Side-chain replacements in a minibinder against a RelE/ParE family toxin

The binder covers a surface formed by two helices and a short strand of its target, a type II toxin-antitoxin system RelE/ParE family toxin from Planctomycetota. This surface mixes hydrophobic side chains with arginines, and the 66-residue binder meets it with its second and third helices. All structures and binding outcomes here come from computation, not measurement.

Target sequence: MSLPVVLGPRAQADLRDAFTWYEQQQAGLGRRCLADIGVTFRHIGLFPQGYQQVEGDVRAAPTHRFPYRVYYRLLANEVYVLGVLPDRTDPRHHQRRLARD

Starting binder: MKKSFEEKLESYKKEFEKMREKGVKLEDVDPVLDALEKFAEEQKGNNERGQEVLTYILSAIERFEQ

This is the structural model for those sequences.
Amino acid sequence: MSLPVVLGPRAQADLRDAFTWYEQQQAGLGRRCLADIGVTFRHIGLFPQGYQQVEGDVRAAPTHRFPYRVYYRLLANEVYVLGVLPDRTDPRHHQRRLARD
Amino acid sequence: MKKSFEEKLESYKKEFEKMREKGVKLEDVDPVLDALEKFAEEQKGNNERGQEVLTYILSAIERFEQ
Repeated sequence: MSLPVVLGPRAQADLRDAFTWYEQQQAGLGRRCLADIGVTFRHIGLFPQGYQQVEGDVRAAPTHRFPYRVYYRLLANEVYVLGVLPDRTDPRHHQRRLARD
Repeated sequence: MKKSFEEKLESYKKEFEKMREKGVKLEDVDPVLDALEKFAEEQKGNNERGQEVLTYILSAIERFEQ
């Protein structure tokens, strides 16, 4: 059994934005994007500690077919999705060389 | 007398399932999915209801991908 996946208000808006944007590109593409995100939500619920922490207790799971990341927090009895952001449009997700300790 | 959130959501679910049972193609259900997306937008400010609608949309799309 998987943990319940709860969608925060930002995450809900992000889903609507992703759908709208891809549907404007090609009919049916937004639906495929939502399907990809939905599969990712299911995987997070099954393996809530399976994805890397990216800032504090926030974890990020990439979608497979579309360029999005699902940001979530693992709570005691649920996965709380904070947002679903496109990789290429968020400056916080640009690759950088990092100083390692 | 206004329909409740639950009655509206159930009505959309029934419409979607009728189309799915008839074997219509996924592209032919776009207007129903568009209506569901608008219904989700109407739930802005009510996180529990918004989640219920969006979660249904995700599940409905996944069932067509089978």

Each trial modifies the baseline, the best design up to that point. Replacements always refer to the binder.

Trial 1 makes G50N in the third helix, where the glycine grazes target Q12. The predicted effect is negative. No reliable bound arrangement emerges, perhaps because there is little room for a side chain here.

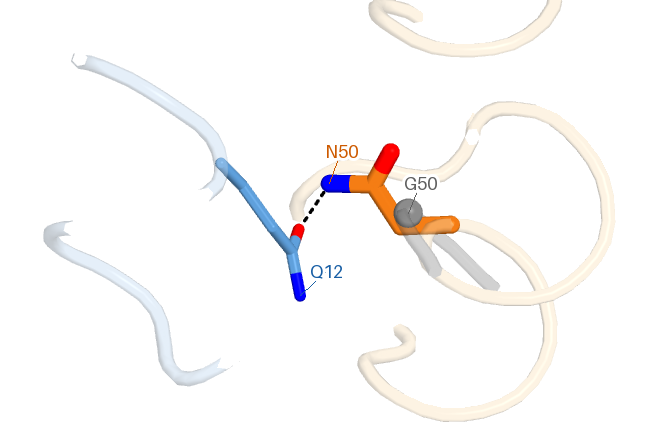
G50N near target Q12, with the old side chain gray, the new one orange and target residues blue. In every panel, a dashed line is a polar contact in that particular model; some don't hold up in repeat predictions, and the text doesn't count them.

Trial 2 makes T55M at a third-helix position with no consistent target contact. The variant is predicted to bind much better and becomes the baseline. M55 rests against target L7, suggesting that the longer, flexible side chain reaches a hydrophobic patch that threonine cannot. Elsewhere, binder D30 now lies against target R31, and binder E37 hydrogen-bonds to target T20.

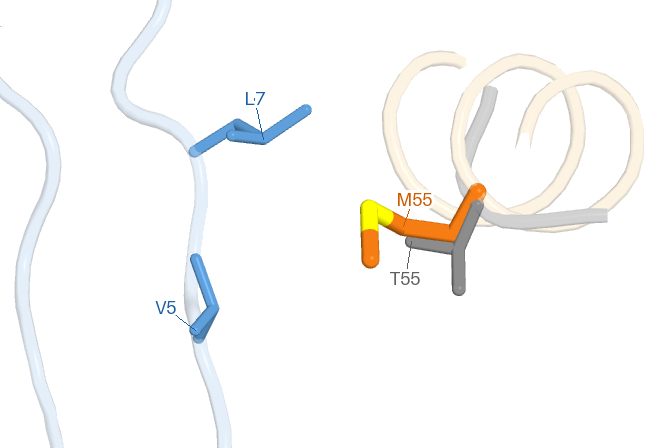
T55M with target V5 and L7.

Trial 3 combines L26I+D34R in the second helix, where L26 lies against target R31 and D34 skims target F19. The predicted effect is strongly positive, and both replacements are carried forward. I26 keeps the leucine's contact, while R34 lies across target F19 and E23 and forms a salt bridge with the latter. Exchanging an acid for a long cation near E23 probably explains the gain, although neither replacement is tested alone.

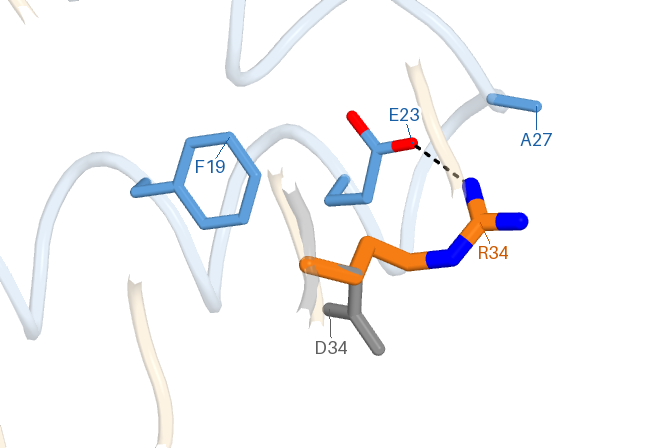
D34R with target F19, E23 and A27.

Trial 4 tests D30L+E37Q+E65Y. Binder D30 and E65 form salt bridges with target R31, D30 also sits near the like-charged target E23, and E37 contacts target F19. Predicted binding is much worse. L30 touches target A27, G28 and R31, Q37 stays on F19, and Y65 hydrogen-bonds to R31. These neutral contacts may not compensate for leaving the arginine without its acidic partners.

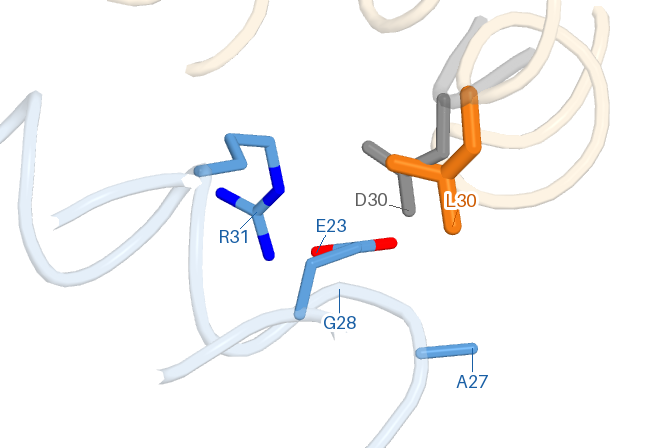
D30L with target E23, A27, G28 and R31.

Trial 5 introduces E27I+E37R+G50S. E27 is marginally in contact with target R31, E37 rests on target F19, and G50 grazes target Q12. The predicted effect is strongly negative, with no dependable placement of the binder. Crowding at position 50 would agree with trial 1, but added positive charge near the target's arginines could also contribute.

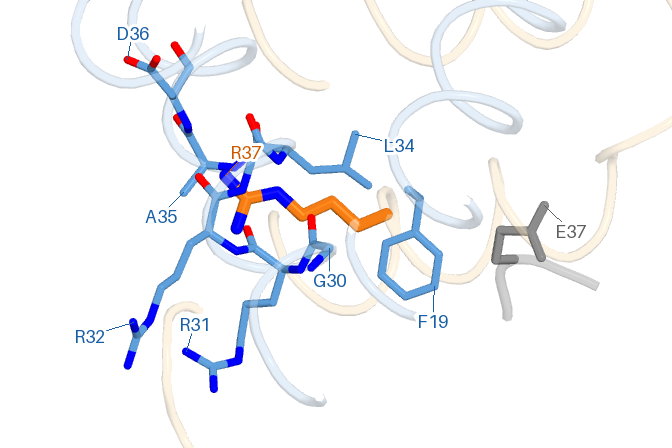
E37R, overlaid on the baseline pose, with target F19 and the stretch from G30 to D36.

Trial 6 makes Q51F. The glutamine hydrogen-bonds to the backbone of target V5 and L7 and contacts V6 and L7, while its own backbone bonds to target Q12. The variant is predicted to bind far worse, and its position on the target is uncertain. A phenyl ring cannot supply the amide's hydrogen bonds and may be too bulky beside the strand.

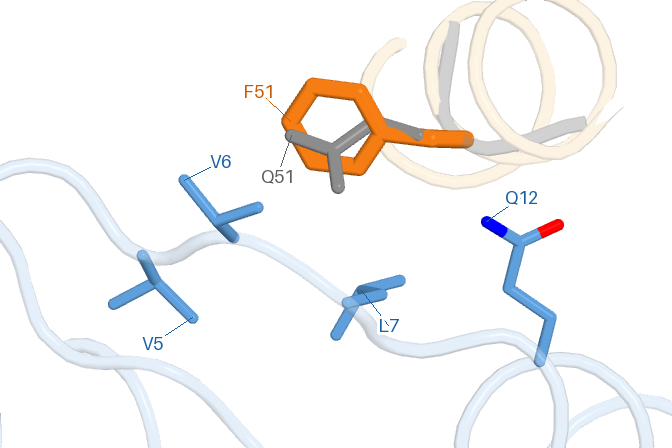
Q51F, overlaid on the baseline pose, with target V5, V6, L7 and Q12.

Trial 7 combines E37A+A40S+E41Q. Binder E37 contacts target F19, and binder A40 and E41 only brush target R16. The predicted effect is neutral, so the baseline stands. A37 still touches F19, and both S40 and Q41 hydrogen-bond to R16. These bonds may add little, or may offset the shorter side chain at position 37.

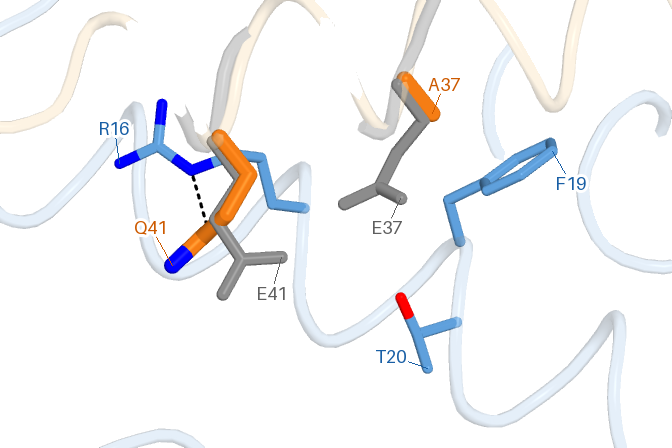
E37A+E41Q with target R16, F19 and T20.

Trial 8 makes E21K+K22A in the first helix, where neither residue holds a target contact. Predicted binding is essentially unchanged, and the pair is not kept. The new residues also stay clear of the target, which likely explains the tolerance.

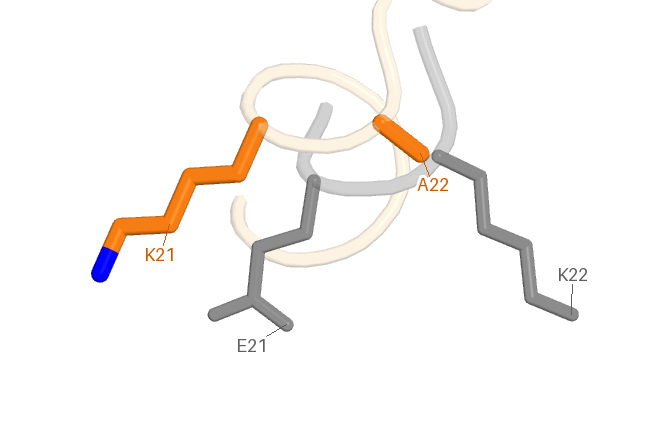
E21K+K22A, with no target residue close enough to draw.

Trial 9 makes N47P. In the third helix, N47 touches target P9 and hydrogen-bonds to target Q12 and the L7 backbone. The variant is predicted to bind about as well as the baseline, which remains in place. P47 retains only a backbone bond to Q12. Binder Q51 loses its bond to V5 and its side-chain packing with L7, while binder L54 gains target R16. Part of this polar network thus appears expendable.

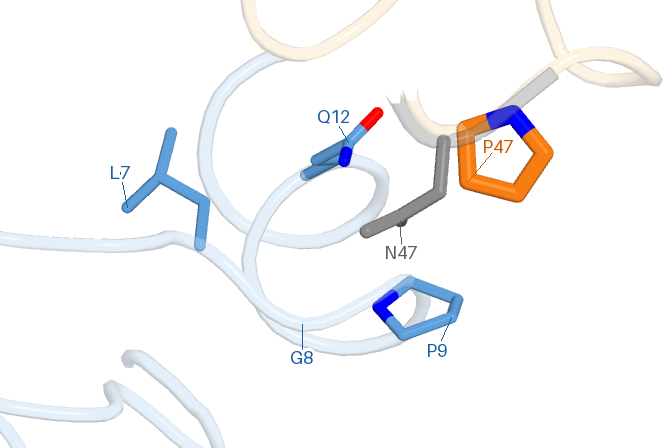
N47P with target L7, G8, P9 and Q12.

Trial 10 tests L54I+L58Y+I61Y along the third helix. L54 contacts target L7, Q12 and L15; L58 contacts target L34, G38 and F41; and I61 contacts target R31 and A35. The predicted effect is strongly negative, and no convincing complex forms. Two large rings bearing hydroxyls, together with altered branching at position 54, may disrupt a close hydrophobic fit.

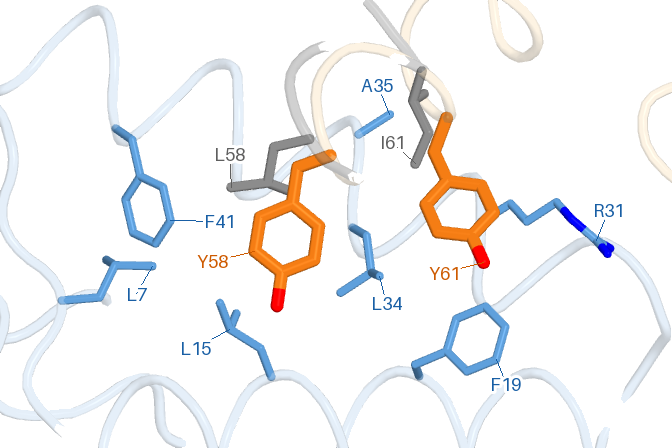
L58Y+I61Y with target L7, L15, F19, R31, L34, A35 and F41.

Trial 11 introduces R34Q+I57V+L58M. Binder R34 pairs with target E23, I57 skims target L34, and L58 sits against target L34, G38 and F41. This combination is predicted to bind worse. Q34 reduces the salt bridge to a hydrogen bond, V57 remains peripheral, and M58 shifts to target I37 and F41. Binder Q51, L54 and I61 also lose contacts, so both weaker charge pairing and a looser third helix are plausible causes.

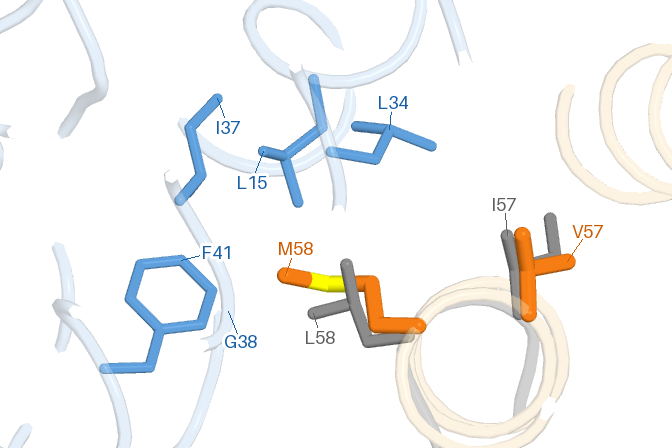
I57V+L58M with target L15, L34, I37, G38 and F41.

Trial 12 makes K44Y+E65S. K44, in a loop, brushes target R16, and E65 forms a salt bridge with target R31. The predicted effect is negative and large. Y44 finds no stable partner and S65 only grazes target A35. Binder D30 packs less against R31, and L54 leaves target L15, although I61 regains target L34. As in trial 4, weaker engagement of R31 may be responsible.

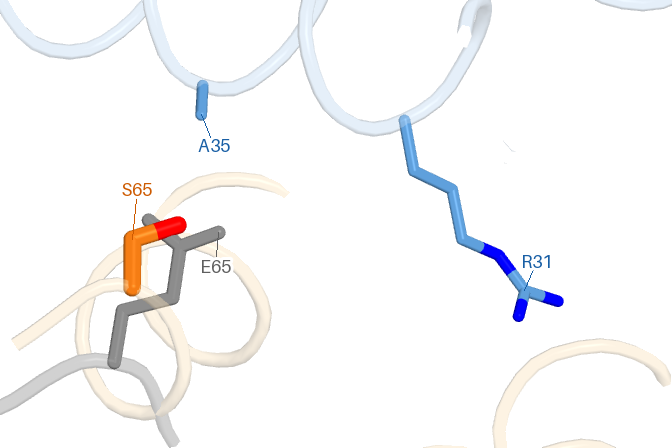
E65S with target R31 and A35.

Trial 13 combines V29I+E37I+E52A. Of the old residues, only E37 has a consistent contact, with target F19. The variant is predicted to bind better and becomes the baseline. I29 reaches target R31, I37 rests on F19, and A52 remains out of contact. Nonpolar side chains plausibly suit the arginine's aliphatic stem and the phenyl ring, though their contributions cannot be separated.

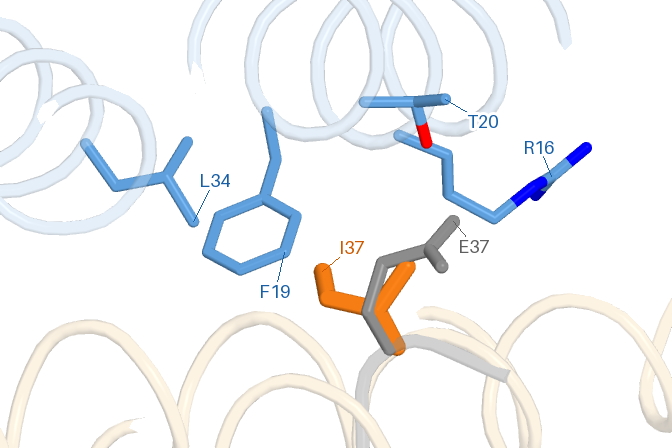
E37I with target R16, F19, T20 and L34.

Trial 14 tests E41K+L58F. Binder E41 skims target R16, and L58 contacts target L34, G38 and F41. Little changes in predicted binding, and neither replacement is retained. K41 stays peripheral, while F58 additionally reaches target L15 and I37. The site seems to accommodate a ring, although any benefit could be masked by the lysine's charge near R16.

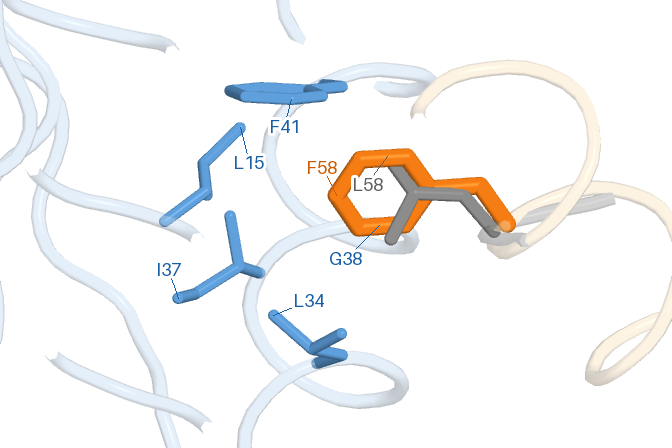
L58F with target L15, L34, I37, G38 and F41.

Trial 15 makes R34A+M55W+E65D. Binder R34 engages target F19 and E23, M55 contacts target L7, and E65 in this baseline only grazes target A35. The predicted effect is strongly negative, with no trustworthy binding geometry. Alanine cannot form the E23 salt bridge and tryptophan may crowd the strand, but the cause is unresolved.

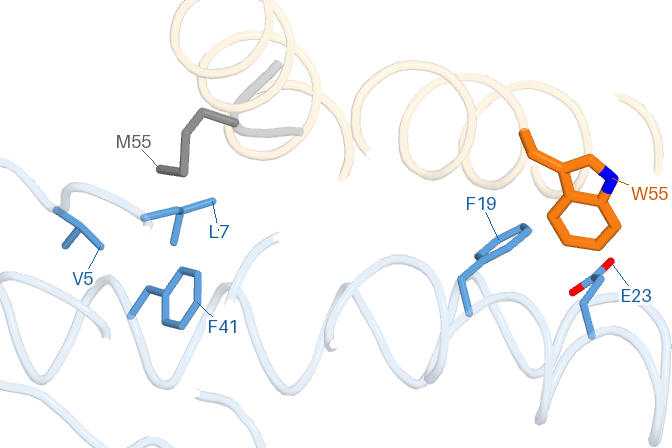
M55W, overlaid on the baseline pose, with target V5, L7, F19, E23 and F41.

Trial 16 introduces I26E+I61Y. Both isoleucines touch target R31, and I61 also contacts target L34 and A35. Binding is predicted to be much worse. E26 gains a salt bridge with R31, but Y61 loses L34, and binder D30, R34 and Q51 each give up a contact. Tyrosine at position 61, shared with trial 10, may displace the helices.

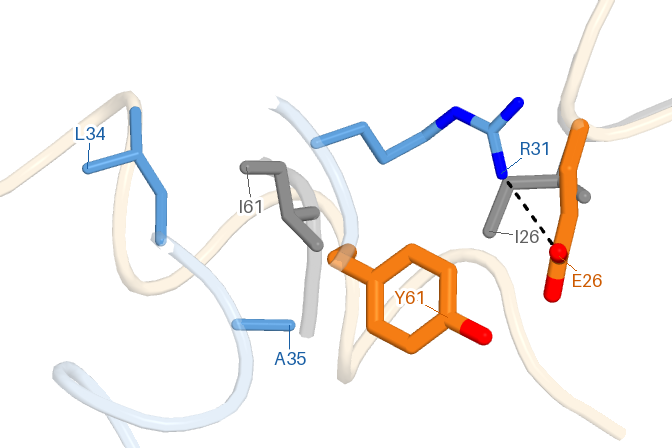
I26E+I61Y with target R31, L34 and A35.

Trial 17 makes E62R, replacing a third-helix glutamate that forms a salt bridge with target R42. The predicted effect is negligible, and the baseline is kept. R62 lies against R42 despite their like charges, suggesting that the original bridge contributes little.

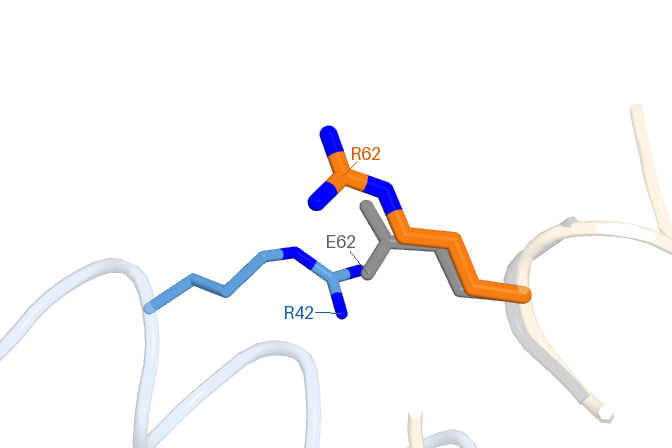
E62R with target R42.

The best design is that of trial 13, carrying L26I+V29I+D34R+E37I+E52A+T55M. It is predicted to bind much better than the starting binder, with a confidently modelled interface.

Final binder: MKKSFEEKLESYKKEFEKMREKGVKIEDIDPVLRALIKFAEEQKGNNERGQAVLMYILSAIERFEQ

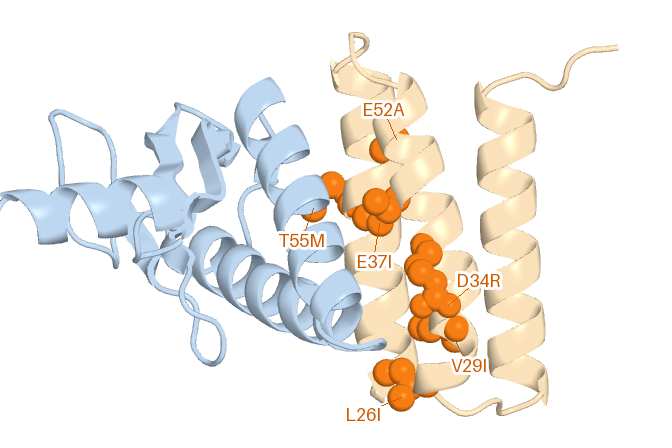
The final complex, with the target pale blue, the binder pale orange and side chains that differ from the start as orange spheres.

The predictions favor a hydrophobic third-helix face: L54 and M55 against target L7, leucine or possibly phenylalanine at 58 against target L34 and F41, and I61 beside target A35. They also favor Q51 bonding to the strand backbone, with glycine at 50. On the second helix, they favor R34 paired with target E23, a nonpolar residue at 37 against target F19, and aliphatic residues at 26, 29 and 33 around target R31, with D30 supplying a countercharge.

The predictions disfavor asparagine at 50 and phenylalanine at 51. On the less direct evidence of combined replacements, they also argue against tyrosine at 61, removing R34, and stripping the acids at 30 and 65. Binder positions 21, 22, 47 and 62 appear tolerant, and extra hydrogen bonds to target R16 bring no evident predicted gain.